Engineer: The target is a GNAT family acetyltransferase from Neisseriaceae: MPEIKYLPEQRRFQIDIDGLEAGHIGYTEENGGWNVVHTEVSPNFRGRGIAKMLVDALMAHAEANGIPLSAECDYAARFIGNTDKE

The starting binder is: QDEAEARREFANAASVFEFVIRQVYLERLREAKSGGEAERVRRKALNNFGRFFGRFLRSNKFSKKQKKLVKKLIKKLRKKLLKKFKQ

Backbone model:
Amino acid sequence: MPEIKYLPEQRRFQIDIDGLEAGHIGYTEENGGWNVVHTEVSPNFRGRGIAKMLVDALMAHAEANGIPLSAECDYAARFIGNTDKE
Amino acid sequence: QDEAEARREFANAASVFEFVIRQVYLERLREAKSGGEAERVRRKALNNFGRFFGRFLRSNKFSKKQKKLVKKLIKKLRKKLLKKFKQ
């Protein structure tokens, strides 16, 4: 039911539920890596784990491609850790 | 019982990793030009799998019973992915 999308031209991952955007996570490209700048979930879709799925998708994709991560976004920073810039 | 919550958390995580499998690793397998290249792609996918579900277990406060269930589901998913990667 959740459909996960990678939208590189918009620098984000997105989740749709039943054709409606449930949330997205956005990043900027910095020094050969990605810096996560925001995580948003539509109020109507909160409480379903959408934000966590977005962070997880971004992290697993970045791992698969050897992309270092950092986070300005408070929510994403909980999961990405402080070693991503070293 | 709390098993339903753990199953929902696992289902979400599994959906995310299956997305990465389809988006990245299956594509690389289709593009692989040798058995050695395909084996390297499979190994990298399994390493990412291990790190992903290691984080999943650490980031969730599962009870002992829930953790036992989730580890069993993770092992089952890993076996499913190994089957998908044989070509």
């Amino acid at each position: 039911m959740p459909e996960i999308k990678y939208l590189p031209e918009q620098r984000r991952f997105q989740i749709d539920i039943d054709g409606l955007e449930a949330g997205h996570i956005g990043y900027t490209e910095e020094n050969g890596g990605w810096n996560v700048v925001h995580t948003e979930v539509s109020p109507n879709f909160r409480g379903r784990g959408i934000a966590k799925m977005l962070v997880d998708a971004l992290m697993a994709h970045a791992e698969a491609n050897g992309i270092p991560l950092s986070a300005e976004c408070d929510y994403a920073a909980r999961f990405i850790g402080n070693t991503d810039k070293e | 019982q709390d098993e339903a919550e753990a199953r929902r958390e696992f289902a979400n995580a599994a959906s995310v990793f299956e997305f990465v499998i389809r988006q990245v690793y299956l594509e690389r397998l289709r593009e692989a030009k040798s058995g050695g290249e395909a084996e390297r792609v499979r190994r990298k996918a399994l390493n990412n799998f291990g790190r992903f579900f290691g984080r999943f277990l650490r980031s969730n406060k599962f009870s002992k019973k829930q953790k036992k269930l989730v580890k069993k589901l993770i092992k089952k998913l890993r076996k499913k992915l190994l089957k998908k990667f044989k070509q």

Analyst: All structures and binding outcomes here are computed predictions, not measurements.

Engineer: The first step puts isoleucine in place of the binder's Ser15, threonine in place of Ser59 and phenylalanine in place of Leu77. Ser15, in helix 1, grazes target Ile4 and Met53; Ser59, in helix 2, grazes target Lys52 and Phe79; Leu77, in helix 3, makes no steady contact. Tell me whether this affects binding.

Analyst: It seems to: predicted binding improves, and all three substitutions carry forward. Ile15 packs against target Pro2 and Met53, and Thr59 against target Phe79, while Phe77 stays clear. Added nonpolar contact may explain the gain.

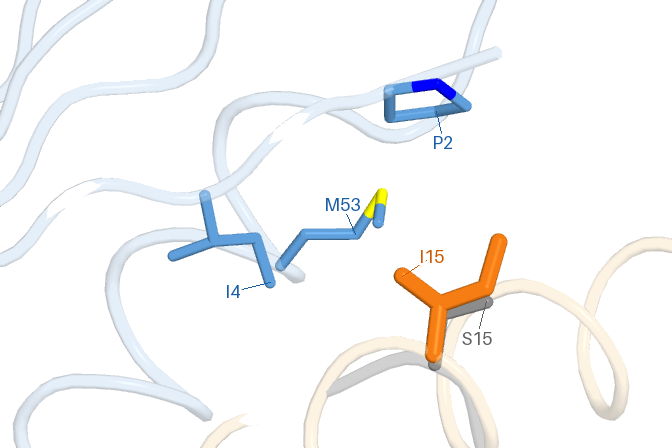
Isoleucine in place of Ser15, with the old side chain gray, the new orange, and target Pro2, Ile4 and Met53 blue. These views use one predicted model apiece and draw its polar contacts as dashes; the text follows the consensus of the predictions, so the two can differ.

Engineer: What would you expect from glutamate in place of Val16, methionine in place of Arg28 and lysine in place of Arg55? Val16 nestles among target Ile4, Met53, Asp56 and Ala57; Arg28 hydrogen-bonds to target Asn65 and the Ala64 backbone; Arg55 rests on target Met59.

Analyst: The prediction is much weaker binding, with no reliable pose. Glutamate may be repelled by target Asp56.

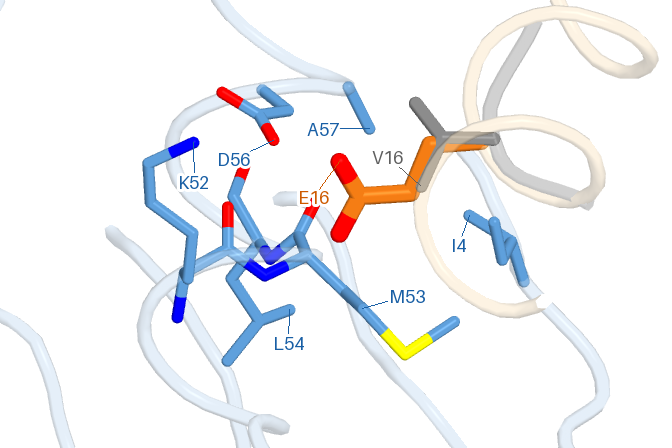
Glutamate in place of Val16, overlaid on the earlier pose, near target Met53 and Asp56.

Engineer: Good or bad: leucine in place of Val20, tyrosine in place of Phe52 and leucine in place of Asn60? Val20 touches target Ala60, Phe52 covers target Asp56 and Ala60, and the binder's loop residue Asn60 brushes target Lys52.

Analyst: Very bad, as modelled. Leu20 keeps target Ala60 and Leu60 meets target Lys52, but Tyr52 leaves Ala60 and binder Asn48 loses its hydrogen bond there. Extra bulk may disturb the fit.

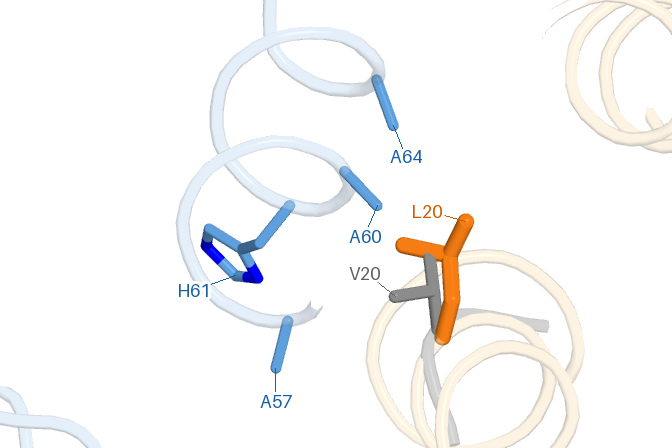
Leucine in place of Val20, near target Ala60 and His61.

Engineer: How does glycine in place of Val20, aspartate in place of Tyr25 and leucine in place of Asn48 compare with the best design so far? Val20 and Tyr25 touch target Ala60 and Ala64 respectively; Asn48 bonds to that Ala60's backbone and touches target Glu63.

Analyst: Its predicted affinity falls far short. Gly20 hardly reaches the target, Asp25 loses contact, and Leu48 keeps target Glu63 without the hydrogen bond. The target's helix is probably less well covered.

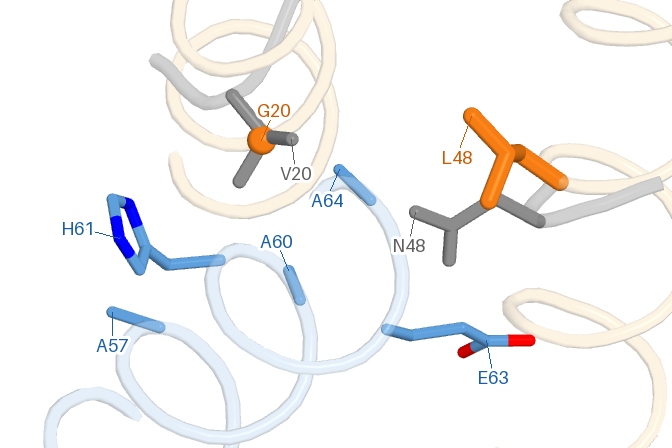
Leucine in place of Asn48 and glycine in place of Val20, near target Ala60 and Glu63.

Engineer: Does alanine in place of Phe19, isoleucine in place of Val20 and aspartate in place of Phe52 compromise binding? Phe19 lies on the target's strand residues Ile4, Lys5, Tyr6 and Phe13; the others share target Ala60.

Analyst: Yes, severely in the prediction, and no convincing complex emerges. Removing both rings probably strips away much nonpolar packing.

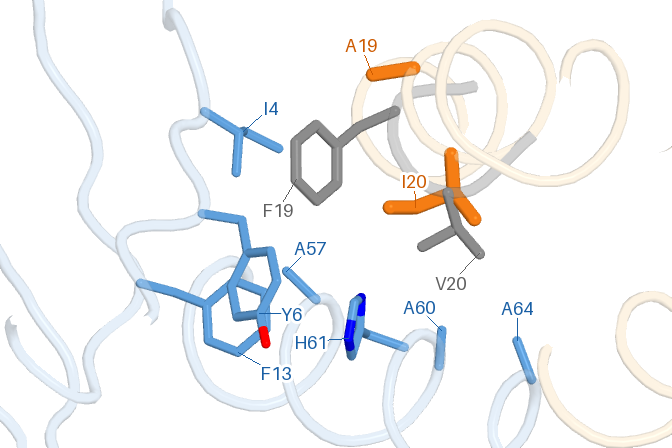
Alanine in place of Phe19 and isoleucine in place of Val20, overlaid on the earlier pose, near target Tyr6, Phe13 and Ala60.

Engineer: Tell me whether leucine in place of Phe19, histidine in place of Asn48 and leucine in place of Asn60 matters. The originals meet the target's strands, Ala60 backbone and Lys52, respectively.

Analyst: It seems to: computed binding weakens sharply. Leu19 touches target Ile4 and His61 but misses Tyr6 and Phe13, suggesting it cannot replace the ring. His48 packs without the hydrogen bond.

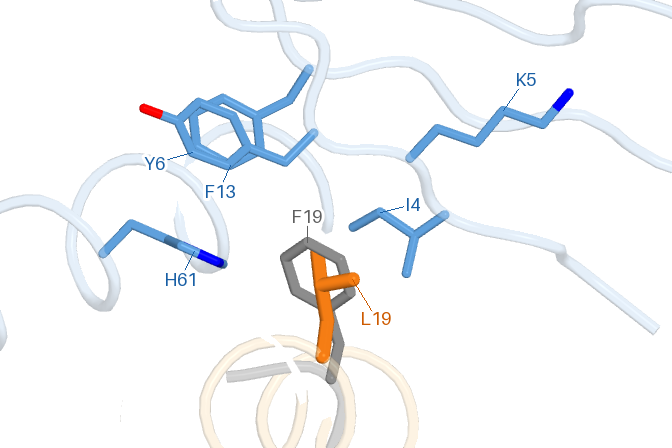
Leucine in place of Phe19, near target Ile4, Tyr6 and His61.

Engineer: What might tyrosine in place of Arg28, methionine in place of Phe52 and tyrosine in place of Arg55 do? The originals engage target Ala64 and Asn65, Asp56 and Ala60, and Met59, respectively.

Analyst: They are predicted to weaken binding greatly. Tyr28 bonds only to target Asn65, Met52 scarcely touches its partners, and Tyr55 trades target Met59 for packing and a backbone bond at Phe79, apparently too little compensation.

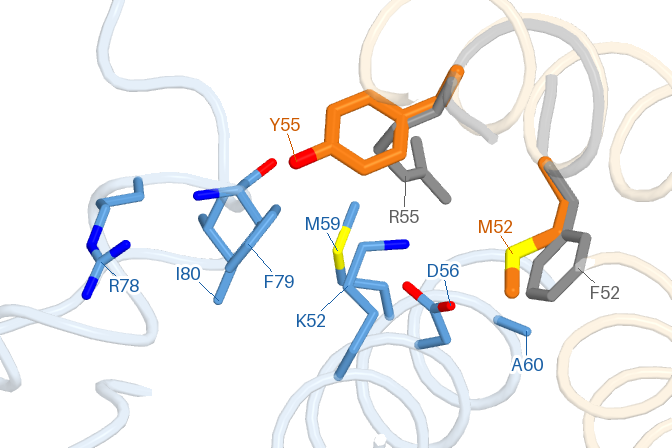
Tyrosine in place of Arg55 and methionine in place of Phe52, near target Asp56, Met59 and Phe79.

Engineer: Good or bad: threonine in place of Tyr25, leucine in place of Asn48 and lysine in place of Arg55? These now contact target Ala64, Ala60 and Met59, respectively.

Analyst: Very bad, by prediction. Thr25 loses contact, Leu48 shifts to target Ala64 and Lys55 to target Thr83. Binder Arg28 also loses its hydrogen bonds, so that end of the interface probably loosens.

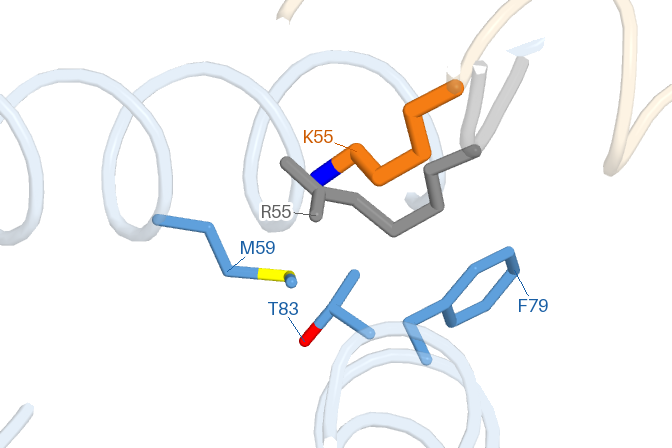
Lysine in place of Arg55, near target Met59, Phe79 and Thr83.

Engineer: How does isoleucine in place of Asn12, isoleucine in place of Phe19 and glutamate in place of Asn60 compare? Asn12 bonds to the target's Arg48 backbone and touches its Met53; Phe19 covers the strands; Asn60 skims target Lys52.

Analyst: It falls far short in the model, without a dependable pose. Isoleucine offers neither a hydrogen-bonding side chain nor a ring, which may explain it.

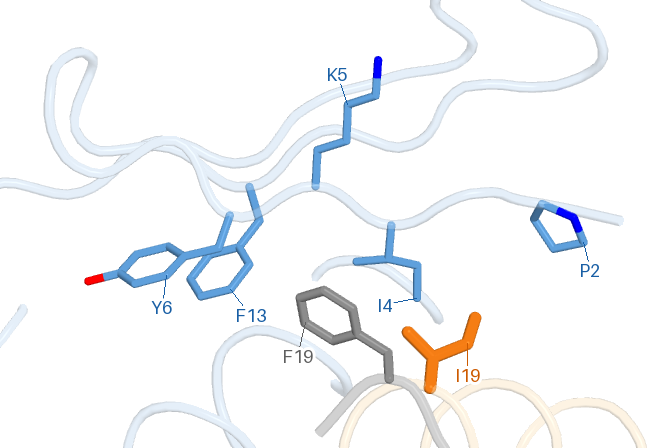
Isoleucine in place of Phe19, near target Ile4, Tyr6 and Phe13.

Engineer: Does aspartate in place of Asn12, glutamine in place of Phe52 and leucine in place of Arg55 compromise binding? The originals meet target Arg48, Ala60 and Met59, respectively.

Analyst: Yes, heavily, as computed. Asp12 keeps target Met53 but loses the backbone bond, plausibly because it cannot donate one. Gln52 swaps its packing for a bond to target Glu63, and Leu55 merely grazes target Thr83.

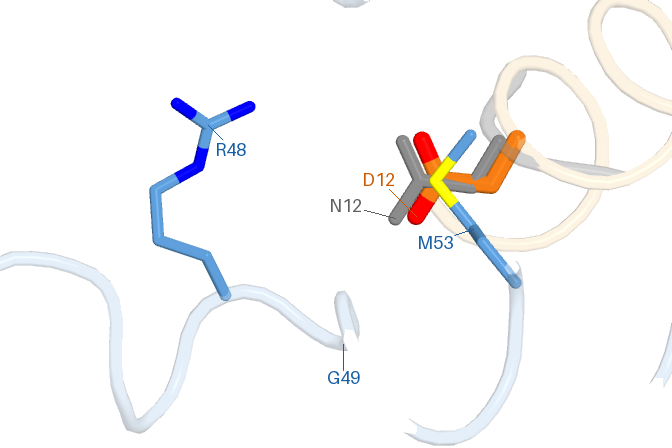
Aspartate in place of Asn12, near target Arg48 and Met53.

Engineer: Tell me whether leucine in place of Val16, glutamine in place of Val20 and alanine in place of Arg55 changes binding. The valines face the target's helix around Ala57 and Ala60, and Arg55 its Met59.

Analyst: It seems to: predicted binding drops steeply and the pose becomes uncertain. Longer side chains may not fit against those alanines.

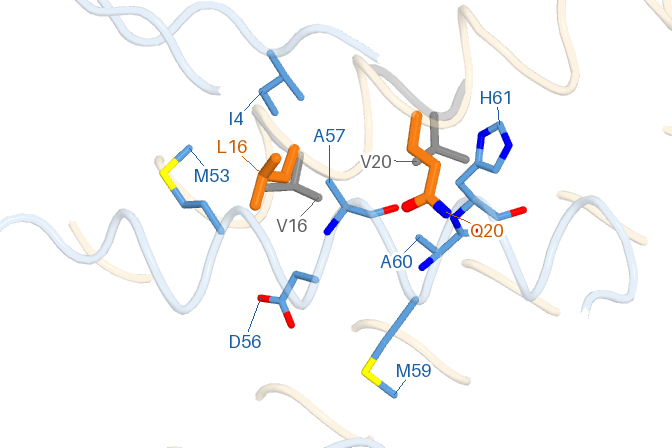
Leucine in place of Val16 and glutamine in place of Val20, overlaid on the earlier pose, near target Ala57 and Ala60.

Engineer: What would you expect from arginine in place of Phe19, methionine in place of Phe52 and lysine in place of Arg55? These currently cover the target's strands, Asp56 and Ala60, and Met59.

Analyst: Far weaker binding is predicted. Arg19 holds only target Ile4, bonding to its backbone, and Met52 only target Asp56. Lys55 adds target Phe79, but lost aromatic packing likely outweighs that.

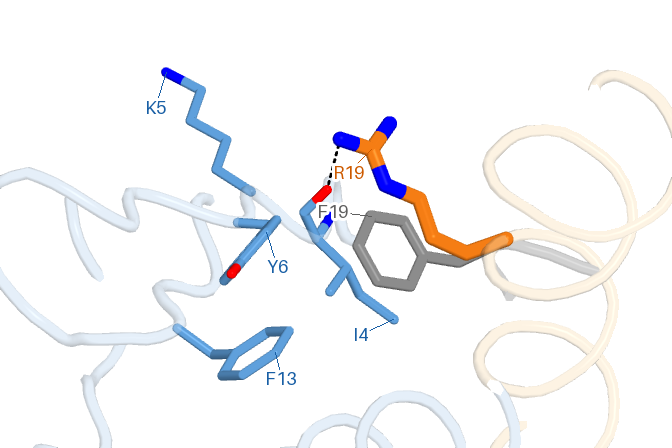
Arginine in place of Phe19, near target Ile4, Tyr6 and Phe13.

Engineer: Good or bad: serine in place of Gln1, alanine in place of Val16 and histidine in place of Phe56? Only Val16 has steady contacts, with target Ile4, Met53, Asp56 and Ala57.

Analyst: Good, the model predicts, and this becomes the best design so far. Ala16 keeps target Asp56 and Ala57, while binder Phe17 gains target Ala60 and binder Val20 gains target His61. A smaller residue may let helix 1 settle closer, though Ser1 and His56 could contribute without touching the target.

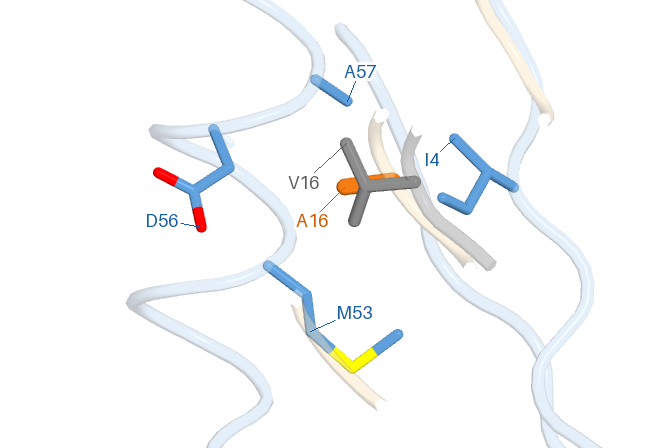
Alanine in place of Val16, near target Asp56 and Ala57.

Engineer: How does proline in place of Ala16, glutamate in place of Val20 and tyrosine in place of Phe52 compare? Together the originals cover target Asp56, Ala57, Ala60 and His61.

Analyst: Its computed affinity falls far short. Pro16 and Glu20 gain contacts, including a Glu20 bond to target His61, and Tyr52 keeps its partners. But binder Phe17 and Val24 lose their packing and Asn48 its bond. Proline may distort helix 1.

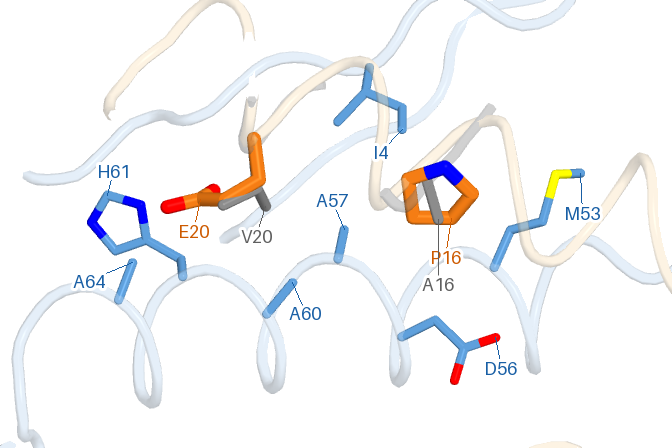
Glutamate in place of Val20 and proline in place of Ala16, near target Ala57 and His61.

Engineer: Does arginine in place of Glu39, glutamine in place of Lys44 and leucine in place of Lys84 compromise binding? None of the originals, in helices 2 and 3, steadily touches the target.

Analyst: No, predicted binding is about the same, probably because the replacements also stay clear. They are not carried forward.

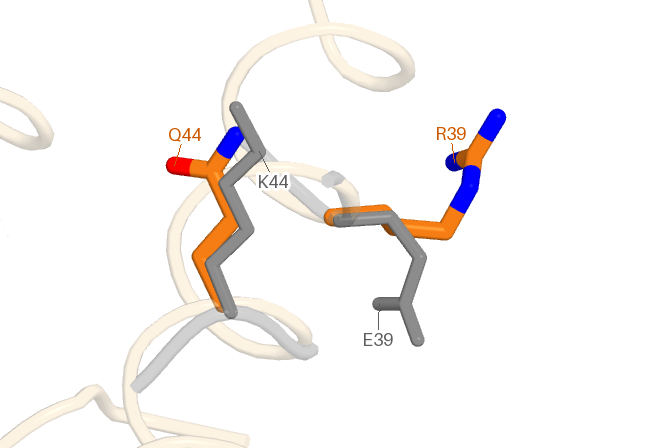
Arginine in place of Glu39 and glutamine in place of Lys44, with no target residue close enough to draw.

Engineer: Tell me whether leucine in place of Arg8, leucine in place of Ala13 and methionine in place of Arg28 affects binding. Arg8 has no steady partner, Ala13 skims target Asp56, and Arg28 bonds to target Ala64 and Asn65.

Analyst: It seems to: modelled binding weakens greatly. The leucines add little contact, and Met28 only brushes the target. The missing hydrogen bonds are a likely cause.

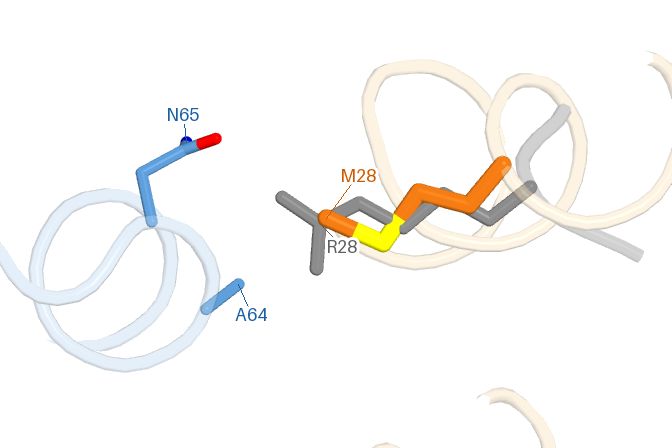
Methionine in place of Arg28, near target Ala64 and Asn65.

Engineer: What might phenylalanine in place of Arg8, leucine in place of Arg28 and valine in place of Phe52 do? Arg8 is free, Arg28 holds target Ala64 and Asn65, and Phe52 covers target Asp56 and Ala60.

Analyst: They are expected to weaken binding drastically; no pose is trustworthy. Leucine cannot supply arginine's bonds, and valine probably lacks the ring's reach.

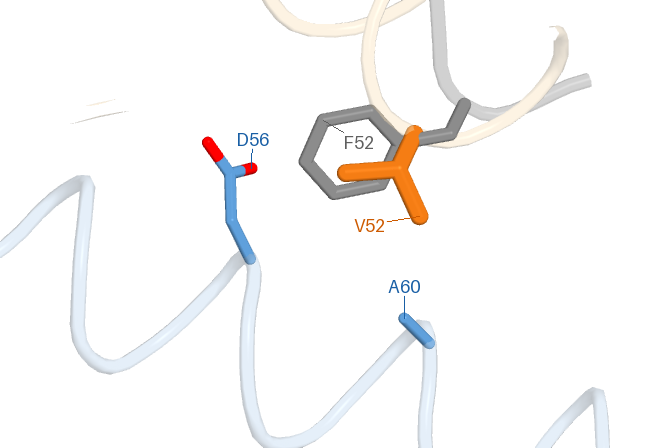
Valine in place of Phe52, near target Asp56 and Ala60.

Engineer: Good or bad: valine in place of Ile15, leucine in place of Arg28 and glutamate in place of Arg51? Ile15 touches target Pro2 and Met53, Arg28 bonds to target Ala64 and Asn65, and Arg51 forms a salt bridge with target Glu63.

Analyst: Bad, in the prediction. Val15 keeps only target Met53, while Leu28 and Glu51 lose contact. Target Glu63 may repel the new glutamate.

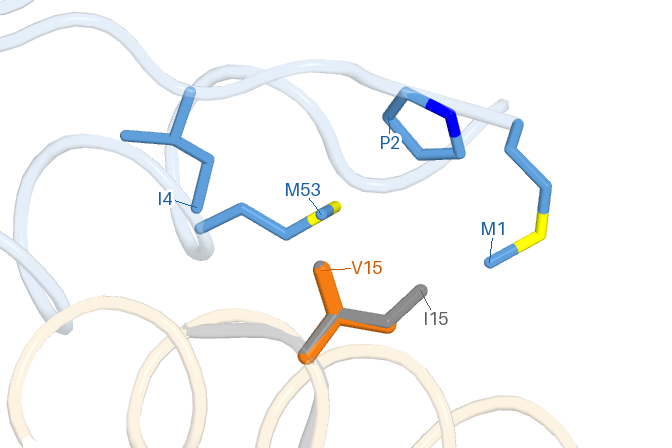
Valine in place of Ile15, near target Pro2 and Met53.

Engineer: How does tyrosine in place of Phe17, phenylalanine in place of Tyr25 and lysine in place of Arg55 compare? They now touch target Ala60, Ala64 and Met59, respectively.

Analyst: It falls far short in predicted affinity. Both rings keep their partners, but Lys55 leaves target Met59 and binder Asn48 loses its contacts. Helix 2 may shift, though the contacts hardly explain so large a drop.

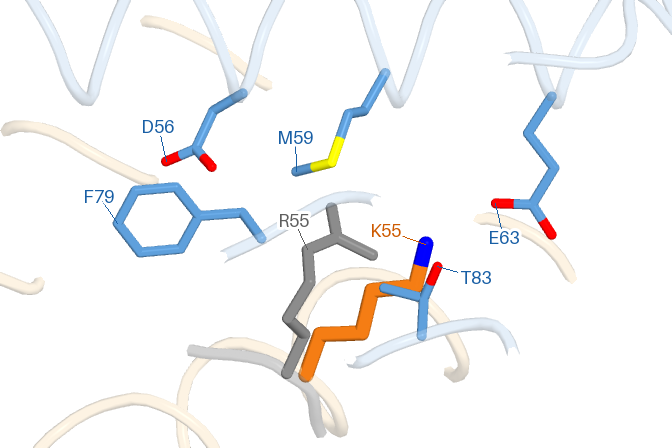
Lysine in place of Arg55, near target Met59, Glu63 and Thr83.

Engineer: Which design is best overall?

Analyst: The one carrying Ser1, Ile15, Ala16, His56, Thr59 and Phe77. It is predicted to bind far better than the start, with a confidently modelled interface.

Its sequence is: SDEAEARREFANAAIAFEFVIRQVYLERLREAKSGGEAERVRRKALNNFGRFFGRHLRTNKFSKKQKKLVKKLIKKFRKKLLKKFKQ

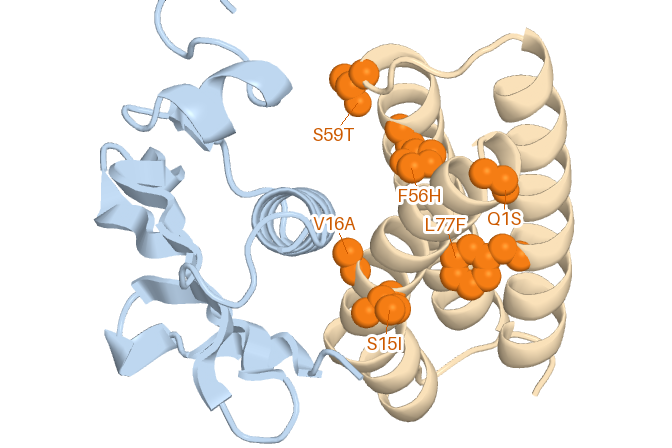
The final complex, target pale blue and binder pale orange, with side chains that differ from the start as orange spheres.

Engineer: What does this target want from a binder?

Analyst: The predictions favor a close nonpolar fit edged with polar bonds. On binder helix 1, that means isoleucine at 15 against target Pro2 and Met53, phenylalanine at 19 on the strands, and small alanine at 16 and valine at 20 against the target's helix, supported by Phe17, Val24 and Tyr25. On helix 2, they favor phenylalanine at 52 over target Ala60, arginine at 55 on target Met59 and threonine at 59 on target Phe79.

Around the edge, they favor binder Asn12, Arg28 and Asn48 bonding to the target's backbone, and Arg51 pairing with target Glu63. They disfavor losing those bonds, replacing Phe19 or Phe52, and putting longer or acidic side chains at 16 and 20. Every step combines substitutions, so each single preference remains an inference.